A protein surface that mixes oily rings with acidic side chains sets a binder two chemical tasks. It must cover the nonpolar parts closely enough to exclude water, while leaving nearby charges either solvated or paired. The surface here belongs to a VOC domain-containing protein from Novosphingobium, and the binder is a helical miniprotein of 75 residues.

The target sequence, possibly one domain of the full protein: MITTGTCQIAYFVPDVHAAALRHHQMFGSGPYYVLDEVSLPFCEYRGEPARWSISSAFGQWGDIQVEFMQQNDALPSFLYDVFPAGSGRYGLHHLAITVPDLRAAADEMVRDGHDIALNARMDNGIEAMLIDTIAENGHMIELYQDCAPLRDFYDFVRAQSIGFDGTDPVRSFPAAG

The starting binder: GDDDEDDAVKRQRALALLELMILMYKHKKEKIEEAEEAGEDEEEIEEAKESTKEFYKAIQAYAKKHGLEEELEAS

This is the structural model for those sequences.
């Protein structure tokens, strides 16, 4: 049984820079860090190998991390599962939950009748599964394997919000050749 | 290469994440220095140092996997 609450909310948006800036202006959240999708050693969309061009922005809002996601291509995706491509609709896409045993938690939800929409692993060891709960909740649930790289990222984003004075509220990293 | 745009984009994305991890590492080091200067608990400081050392090993492994060792050394 999953008993952990969420510490991250994630929105599907047309432009992550604009969305992050708007949220900062409205609520004082941030600063936001913009990341492009990195190479994933393992990524499956509904059981099939997949790859997308997705940009994300991450920033702190009180005790909750806010993620904004922008899909840069038109391929079928977990984002378009909630907000169909070409519909012009955007909004709350998922809530993220950190679990002690990702496979066990995902198996429990599958036994309860839910599909796995995304199964992914990053190079730094972060693992996540996105569970299709659209019919029940109007959004998906993301399960993260509890691990040090994930905790470090959450801790970093939160720490940047302490004493944040609004300067440079949306931060990108330079490209290198 | 045959996938020139894809290779350049992949390297750019890998470098961006590396730069974020380096920023996180520097932040962890700064917190340890502040804790030492404030005379905080020695056992907690030693645990933070060990965690930070493991974090740097993960940075090195990532850089090696993506051929970014020179970029890491320059930072």
């Amino acid at each position: 049984m999953i008993t952990t609450g969420t510490c991250q909310i994630a929105y599907f948006v047309p432009d992550v820079h604009a969305a992050a800036l708007r949220h900062h202006q409205m609520f004082g959240s941030g600063p936001y860090y913009v990341l492009d999708e990195v190479s994933l050693p393992f990524c499956e969309y509904r059981g099939e190998p997949a790859r997308w061009s997705i940009s994300s922005a991450f920033g702190q809002w009180g005790d909750i991390q806010v993620e904004f996601m922008q899909q840069n291509d038109a391929l079928p995706s977990f984002l378009y599962d909630v907000f169909p491509a070409g519909s012009g609709r955007y909004g709350l896409h998922h809530l993220a939950i950190t679990v002690p045993d990702l496979r066990a938690a995902a198996d429990e939800m599958v036994r309860d009748g839910h599909d796995i929409a995304l199964n992914a692993r990053m190079d730094n060891g972060i693992e996540a599964m996105l569970i299709d709960t659209i019919a029940e909740n109007g959004h998906m649930i993301e399960l993260y394997q509890d691990c040090a790289p994930l905790r470090d990222f959450y801790d970093f984003v939160r720490a940047q919000s302490i004493g944040f004075d609004g300067t440079d509220p949306v931060r990108s990293f330079p490209a290198a050749g | 290469g045959d996938d020139d745009e894809d290779d350049a984009v992949k390297r750019q994305r890998a470098l961006a994440l590396l730069e974020l991890m380096i920023l996180m590492y520097k932040h962890k080091k700064e917190k340890i220095e502040e804790a030492e200067e404030a005379g905080e608990d020695e056992e907690e400081i030693e645990e933070a140092k060990e965690s930070t050392k493991e974090f740097y090993k993960a940075i090195q492994a990532y850089a090696k996997k993506h051929g970014l060792e020179e970029e890491l050394e320059a930072s």

All structures and effects on binding described here come from a prediction model, not from laboratory measurement.

At the start, the binder's first helix lays Leu20, Leu23 and Met24 against a patch formed by the target's Leu35, Phe153, Phe156 and Phe173. Its second helix reaches the target's Asp152 and Asp123. Each mutant is made from the best design so far and compared with it.

## Three edits along the first helix

What do A16N, E19M and L23F do together? Predicted binding is reduced. In the starting binder, Ala16 grazes the target's Phe173, Glu19 rests on its Pro174, and Leu23 lies against its Phe156 and Phe173. The mutant cannot be placed reliably on the target. Extra bulk at 16 or 23 might crowd the interface, but the three effects cannot be separated.

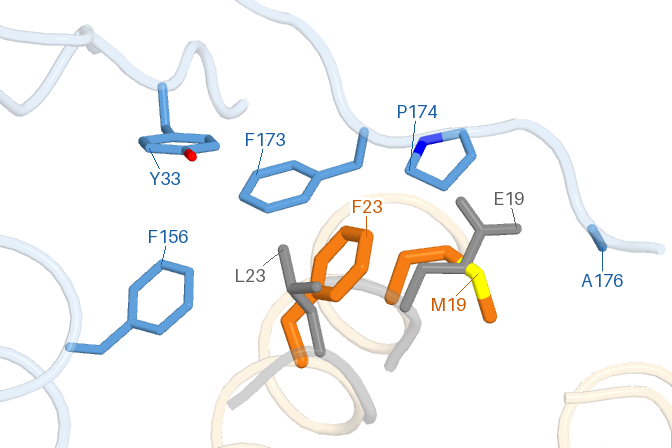
L23F and E19M near the target's Tyr33, Phe156, Phe173 and Pro174, with old side chains in gray, new ones in orange and target residues in blue. Dashes in these pictures mark polar contacts in a single prediction; only those that persist from model to model count as bonds in the text.

## Lysine at position 13

Can lysine stand in for arginine, as in R13K? Predicted binding is essentially unchanged, and the starting design stays. The binder's Arg13 lies against the target's Glu37 and hydrogen-bonds to that residue's backbone and to Ser53. Lysine keeps the positive charge but touches the target's Asp36 instead, suggesting that arginine's particular hydrogen bonds are dispensable.

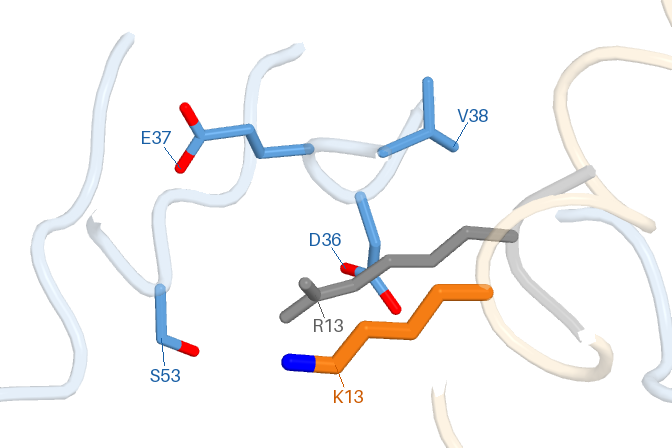
R13K beside the target's Asp36, Glu37, Val38 and Ser53.

## Glutamine at position 66

How does H66Q, in the second helix, fare? It reduces predicted binding. The binder's His66 hydrogen-bonds to the target's Asp123. Glutamine can also donate hydrogen bonds, but it is more flexible and lacks the flat ring. The model finds no dependable placement for this mutant, so the cause remains uncertain.

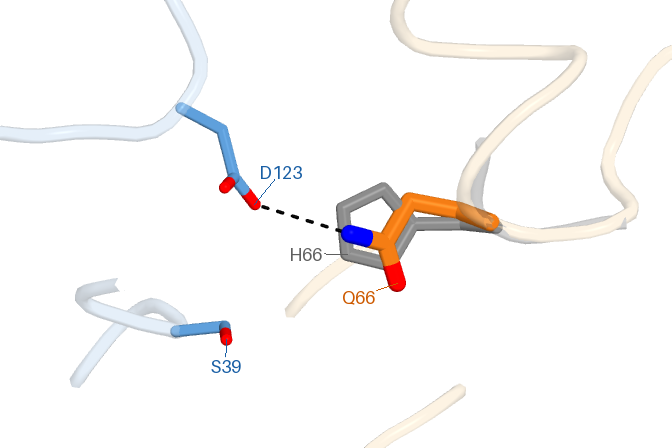
H66Q with the target's Ser39 and Asp123.

## Two methionines and an alanine

What follows from combining L20M, H27M and K31A? Predicted binding falls sharply. The binder's Leu20 sits among the target's Leu35, Phe153, Phe156 and Phe173, and His27 meets the target's Phe156 and Ala159. Lys31 has no lasting partner. Flexible methionines may fit the aromatic patch less well, though with no trustworthy complex and three simultaneous edits, that is only a guess.

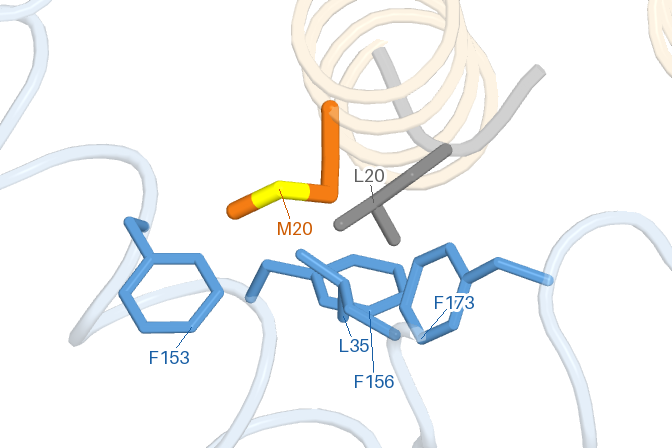
L20M among the target's Leu35, Phe153, Phe156 and Phe173.

## Valine at position 13

What if R13V swaps a long, charged side chain for a short, oily one? Predicted binding improves, and this becomes the best design so far. The arginine's hydrogen bonds disappear, and valine nestles against the target's Glu37, Val38 and Ser39.

Nearby contacts shift too. The binder's Gln12 leaves the target's Ala175, but Leu15 and Ala16 now reach the target's Pro174, and Glu19 hydrogen-bonds to the backbone of Ala175. The gain may come from this reseating of the helix as much as from valine itself.

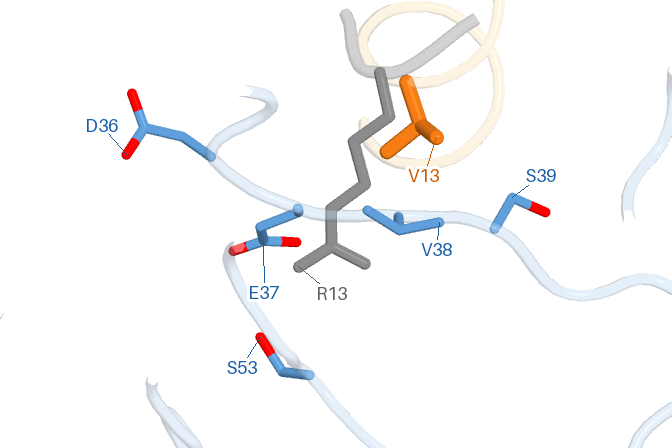
R13V beside the target's Asp36, Glu37, Val38, Ser39 and Ser53.

## Charge at position 28

How does the interface respond to K28E? Predicted binding is greatly reduced. The binder's Lys28 forms a salt bridge with the target's Asp152, whereas glutamate makes no stable contact. The edit both removes an attraction and brings like charges near each other, and either could contribute to the loss.

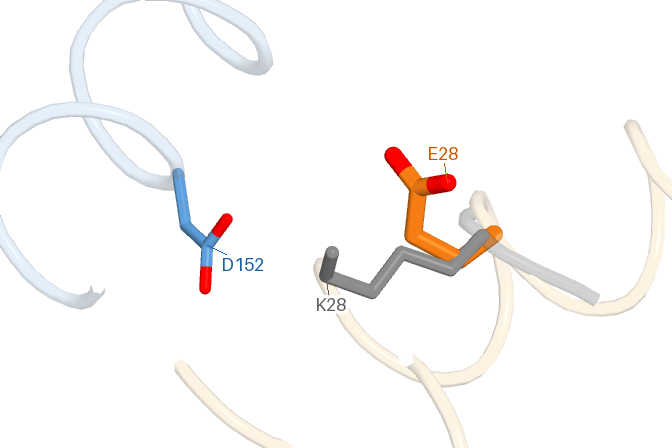
K28E and the target's Asp152.

## Leucine at position 16

What does a larger nonpolar side chain do in A16L? It causes a steep drop in predicted binding. The binder's Ala16 now sits directly against the target's Phe173 and Pro174, and with leucine there the model no longer settles on a binding arrangement. Leucine suits an oily neighborhood chemically, so the likely problem is space.

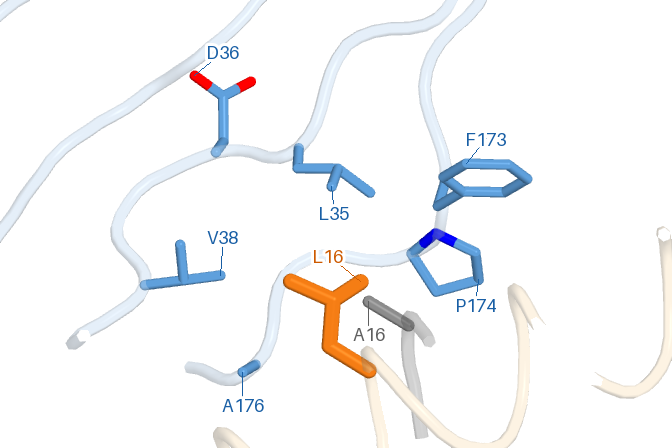
A16L near the target's Leu35, Val38, Phe173 and Pro174.

## Serine, proline and tyrosine

Where do V9S, A16P and L20Y lead? To much weaker predicted binding. The binder's Val9 has no regular target contact, but Ala16 touches the target's Phe173 and Pro174, and Leu20 its Leu35, Phe153 and Phe173. Proline interrupts a helix's backbone hydrogen bonds, while tyrosine brings bulk and a hydroxyl into an oily patch. Either could matter, and the mutant's position is too uncertain to say more.

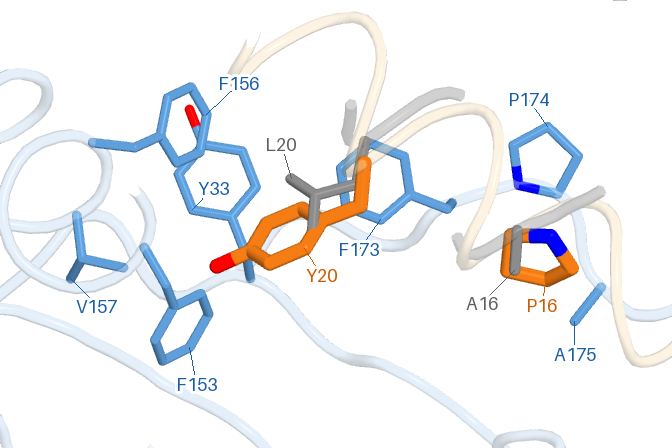
L20Y and A16P near the target's Tyr33, Phe153, Phe156, Phe173 and Pro174.

## Isoleucine at position 23

Does moving a side-chain branch, as L23I does, make a difference? Predicted binding is reduced. Isoleucine touches the same target rings as leucine, Phe156 and Phe173, but one turn along the helix the binder's His27 loses a hydrogen bond to the target's Gln160. Branching closer to the backbone may nudge the helix in this particular design.

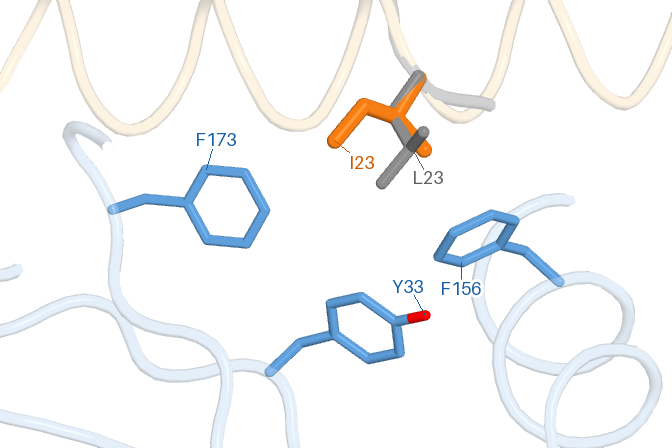
L23I with the target's Tyr33, Phe156 and Phe173.

## Positions 5, 23 and 27

What happens with E5D, L23F and H27M? The predicted loss of binding is large. The binder's Glu5, in a loop, has no steady partner. Leu23 and His27 both lean on the target's Phe156, and His27 also hydrogen-bonds to its Gln160. The edits thus change two neighbors of one ring and remove a polar link, but no credible complex emerges to show which matters.

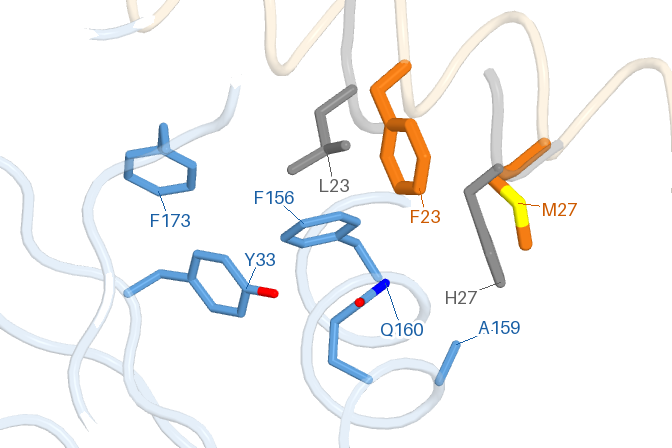
L23F and H27M near the target's Tyr33, Phe156, Ala159, Gln160 and Phe173.

## Glycine at position 16

What comes of removing a side chain altogether with A16G? Predicted binding is improved, and the edit joins R13V in the best design so far. Where alanine pressed on the target's Phe173 and Pro174, glycine only brushes them and Leu35. The binder's Leu20 gains the target's Tyr33, and Val13 trades the target's Glu37 for Asp36.

The gain comes even though the binder's His27 and His66 lose their hydrogen bonds to the target's Gln160 and Asp123. Glycine usually costs helix stability, but here it may let the helix settle more comfortably. That fits the idea that leucine was too large.

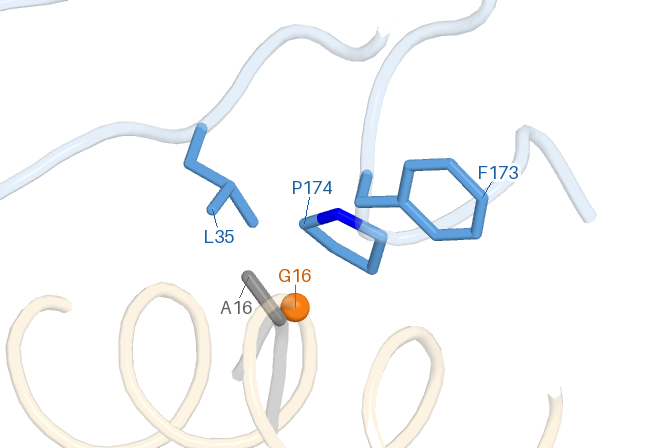
A16G facing the target's Leu35, Phe173 and Pro174.

## Leucine at position 19

How does E19L affect a position beside nonpolar target residues? Predicted binding goes down. Like the binder's Glu19, leucine lies against the target's Phe173 and Pro174, but it cannot make the hydrogen bond to the backbone of Ala175. Glutamate seems to do two jobs here, packing with its carbon stem and anchoring with its polar tip.

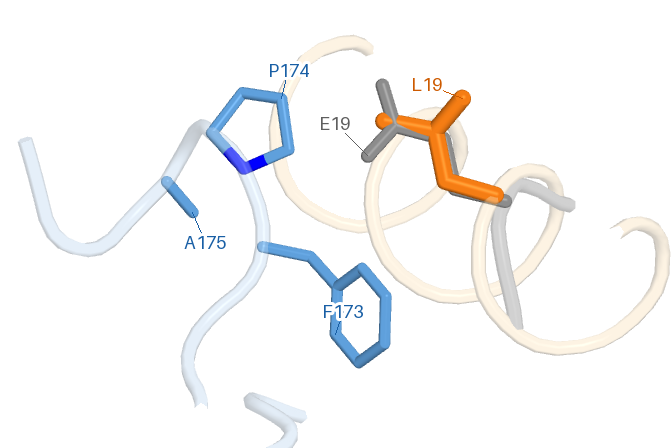
E19L beside the target's Phe173, Pro174 and Ala175.

## Edits in both helices

What is the joint effect of L17Y, K28P and Y62H? Predicted binding is far weaker. Beforehand, the binder's Leu17 skims the target's Leu35, Lys28 pairs with its Asp152, and Tyr62 rests on its Asp123. Afterward, the model cannot place the binder with confidence. Proline is a natural suspect because it removes the salt bridge and strains the helix, but it is not tested alone.

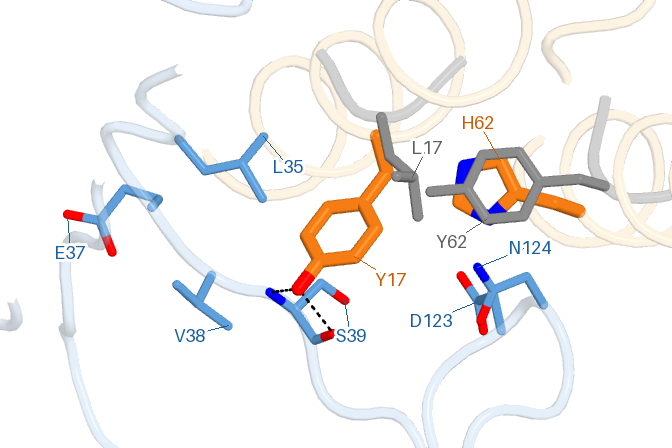
L17Y and Y62H near the target's Leu35, Val38, Asp123 and Asn124.

## Phenylalanine at position 23

What does L23F do by itself? It lowers predicted binding. The binder's Leu23 touches the target's Phe156, and phenylalanine reaches both Phe156 and Tyr33. The binder's Val13 and His66 regain their contacts with the target's Glu37 and Asp123, but Leu20 loses Tyr33. The larger ring may compete with Leu20 for that surface, so reaching more of the target need not mean fitting it better.

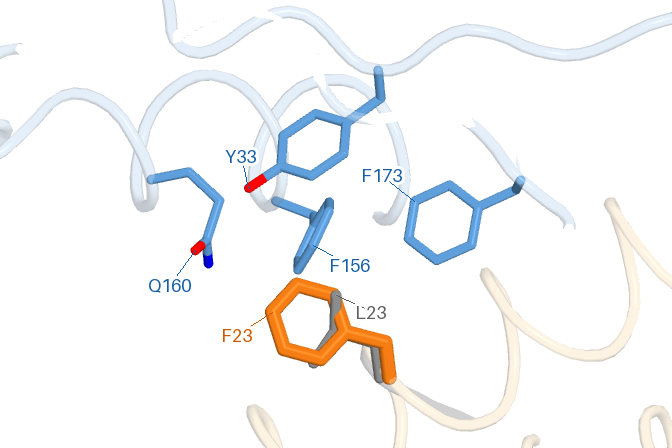
L23F among the target's Tyr33, Phe156, Gln160 and Phe173.

## Leucine at position 55

Does the second helix notice F55L? Predicted binding holds about level, and the edit is not kept. Both phenylalanine and leucine make only glancing contact with the target's Asp152. The binder's ring appears to add little that a smaller nonpolar side chain cannot supply.

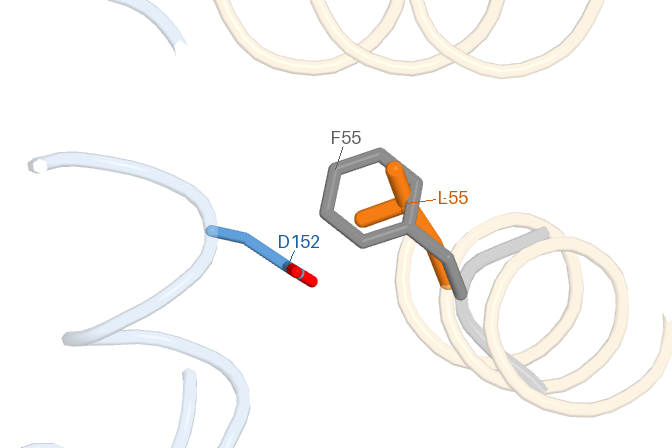
F55L next to the target's Asp152.

## Position 23 alongside Gly16

How does L23I behave now that the binder carries Gly16? Predicted binding is about the same, so Leu23 stays. Isoleucine keeps the contact with the target's Phe156 and adds Phe173, while the binder's His66 recovers its hydrogen bond to the target's Asp123. The earlier penalty may be absent because His27 has no bond to the target's Gln160 left to lose. An edit's predicted effect can depend on its surroundings.

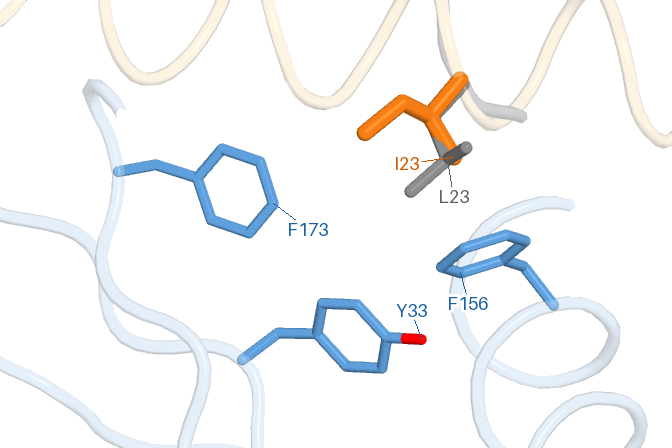
L23I in the Gly16 design, with the target's Tyr33, Phe156 and Phe173.

## Glutamine at position 24

What happens when M24Q puts in a polar side chain of similar length? Predicted binding drops heavily. The binder's Met24 lies across the target's Asp152, Phe153 and Phe156, and the mutant yields no reliable complex. A glutamine amide in that spot would probably give up water with little hydrogen bonding from the rings in return.

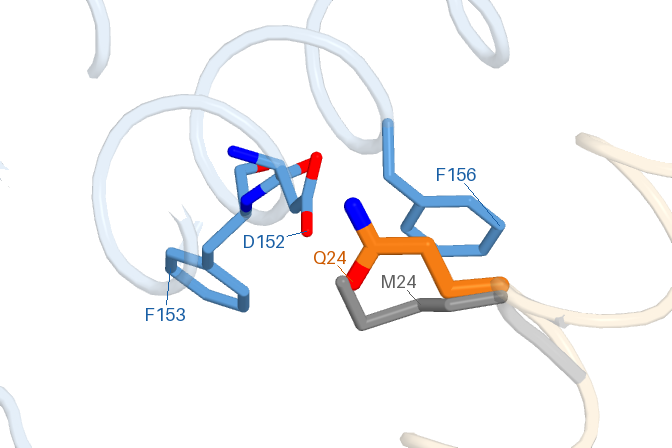
M24Q laid onto the earlier design's pose, with the target's Asp152, Phe153 and Phe156.

## Positions 13, 58 and 62

What do V13K, A58I and Y62V do as a set? They improve predicted binding, and all three are carried forward. The binder's Val13 touched the target's Asp36 and Val38, whereas lysine runs along Glu37 and Ser39 and hydrogen-bonds to the backbone of Trp52. Ile58 reaches the target's Asn124, where alanine had no stable contact, and Val62 keeps tyrosine's contact with Asp123.

The binder's Leu17 also gains the target's Asp123 and Asn124, and Met21 gains Asn124. In exchange, the binder's Gln12, Glu19 and Leu20 let go of the target's Pro174, Phe173 and Phe156, respectively. A closer fit around Asn124 may explain the gain, but no single edit can take the credit, especially as lysine earlier did no better than arginine at 13.

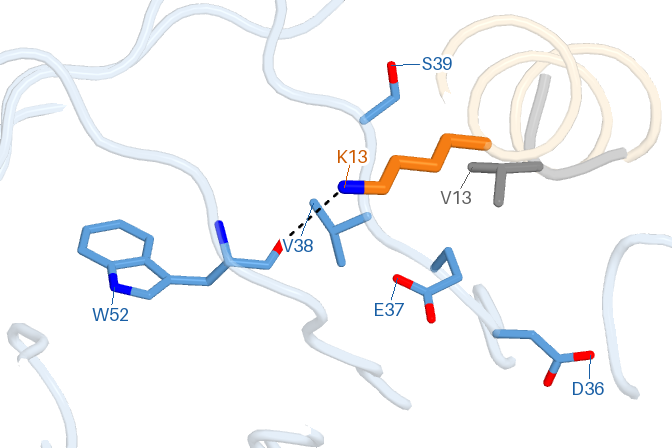
V13K beside the target's Asp36, Glu37, Val38, Ser39 and Trp52.

That mutant is the best design overall, differing from the start by R13K, A16G, A58I and Y62V. Its predicted binding is much improved over the starting binder's, and its interface is modelled with confidence.

The final binder: GDDDEDDAVKRQKALGLLELMILMYKHKKEKIEEAEEAGEDEEEIEEAKESTKEFYKIIQAVAKKHGLEEELEAS

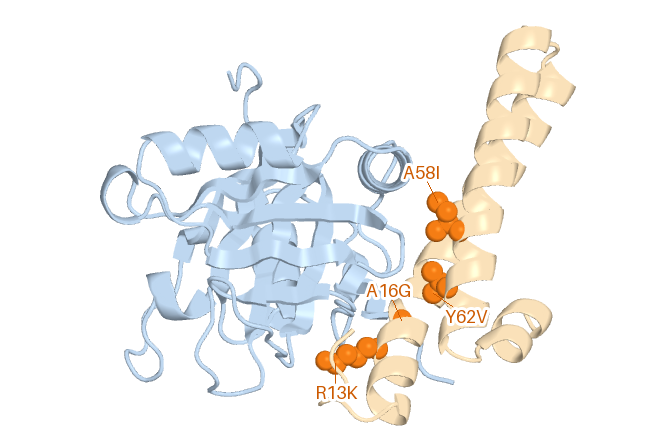
The whole final complex, with the target in pale blue, the binder in pale orange and side chains that differ from the start as orange spheres.

So what does this target want? The predictions favor a nonpolar core of binder Leu20, Leu23 and Met24 against the target's Tyr33, Phe153, Phe156 and Phe173. Leucine is the safest choice at 23, and methionine is strongly preferred to glutamine at 24. Leu20 and nearby His27 were only changed in combinations, so the case for them is less direct. Position 16 does best as glycine, leaving room for the target's Phe173 and Pro174.

Around that core, the predictions favor binder Lys28 opposite the target's Asp152, Glu19 reaching the backbone of its Ala175, and His66 near its Asp123. Binder Ile58 and Val62, favored as a set with Lys13, cover the target's loop at Asp123 and Asn124. Position 13 accepts valine or lysine, depending on context, and 55 accepts phenylalanine or leucine. The changes to avoid, on these predictions, are bulk at 16, phenylalanine at 23, a polar amide at 24, a negative charge at 28 and the loss of the polar tip at 19.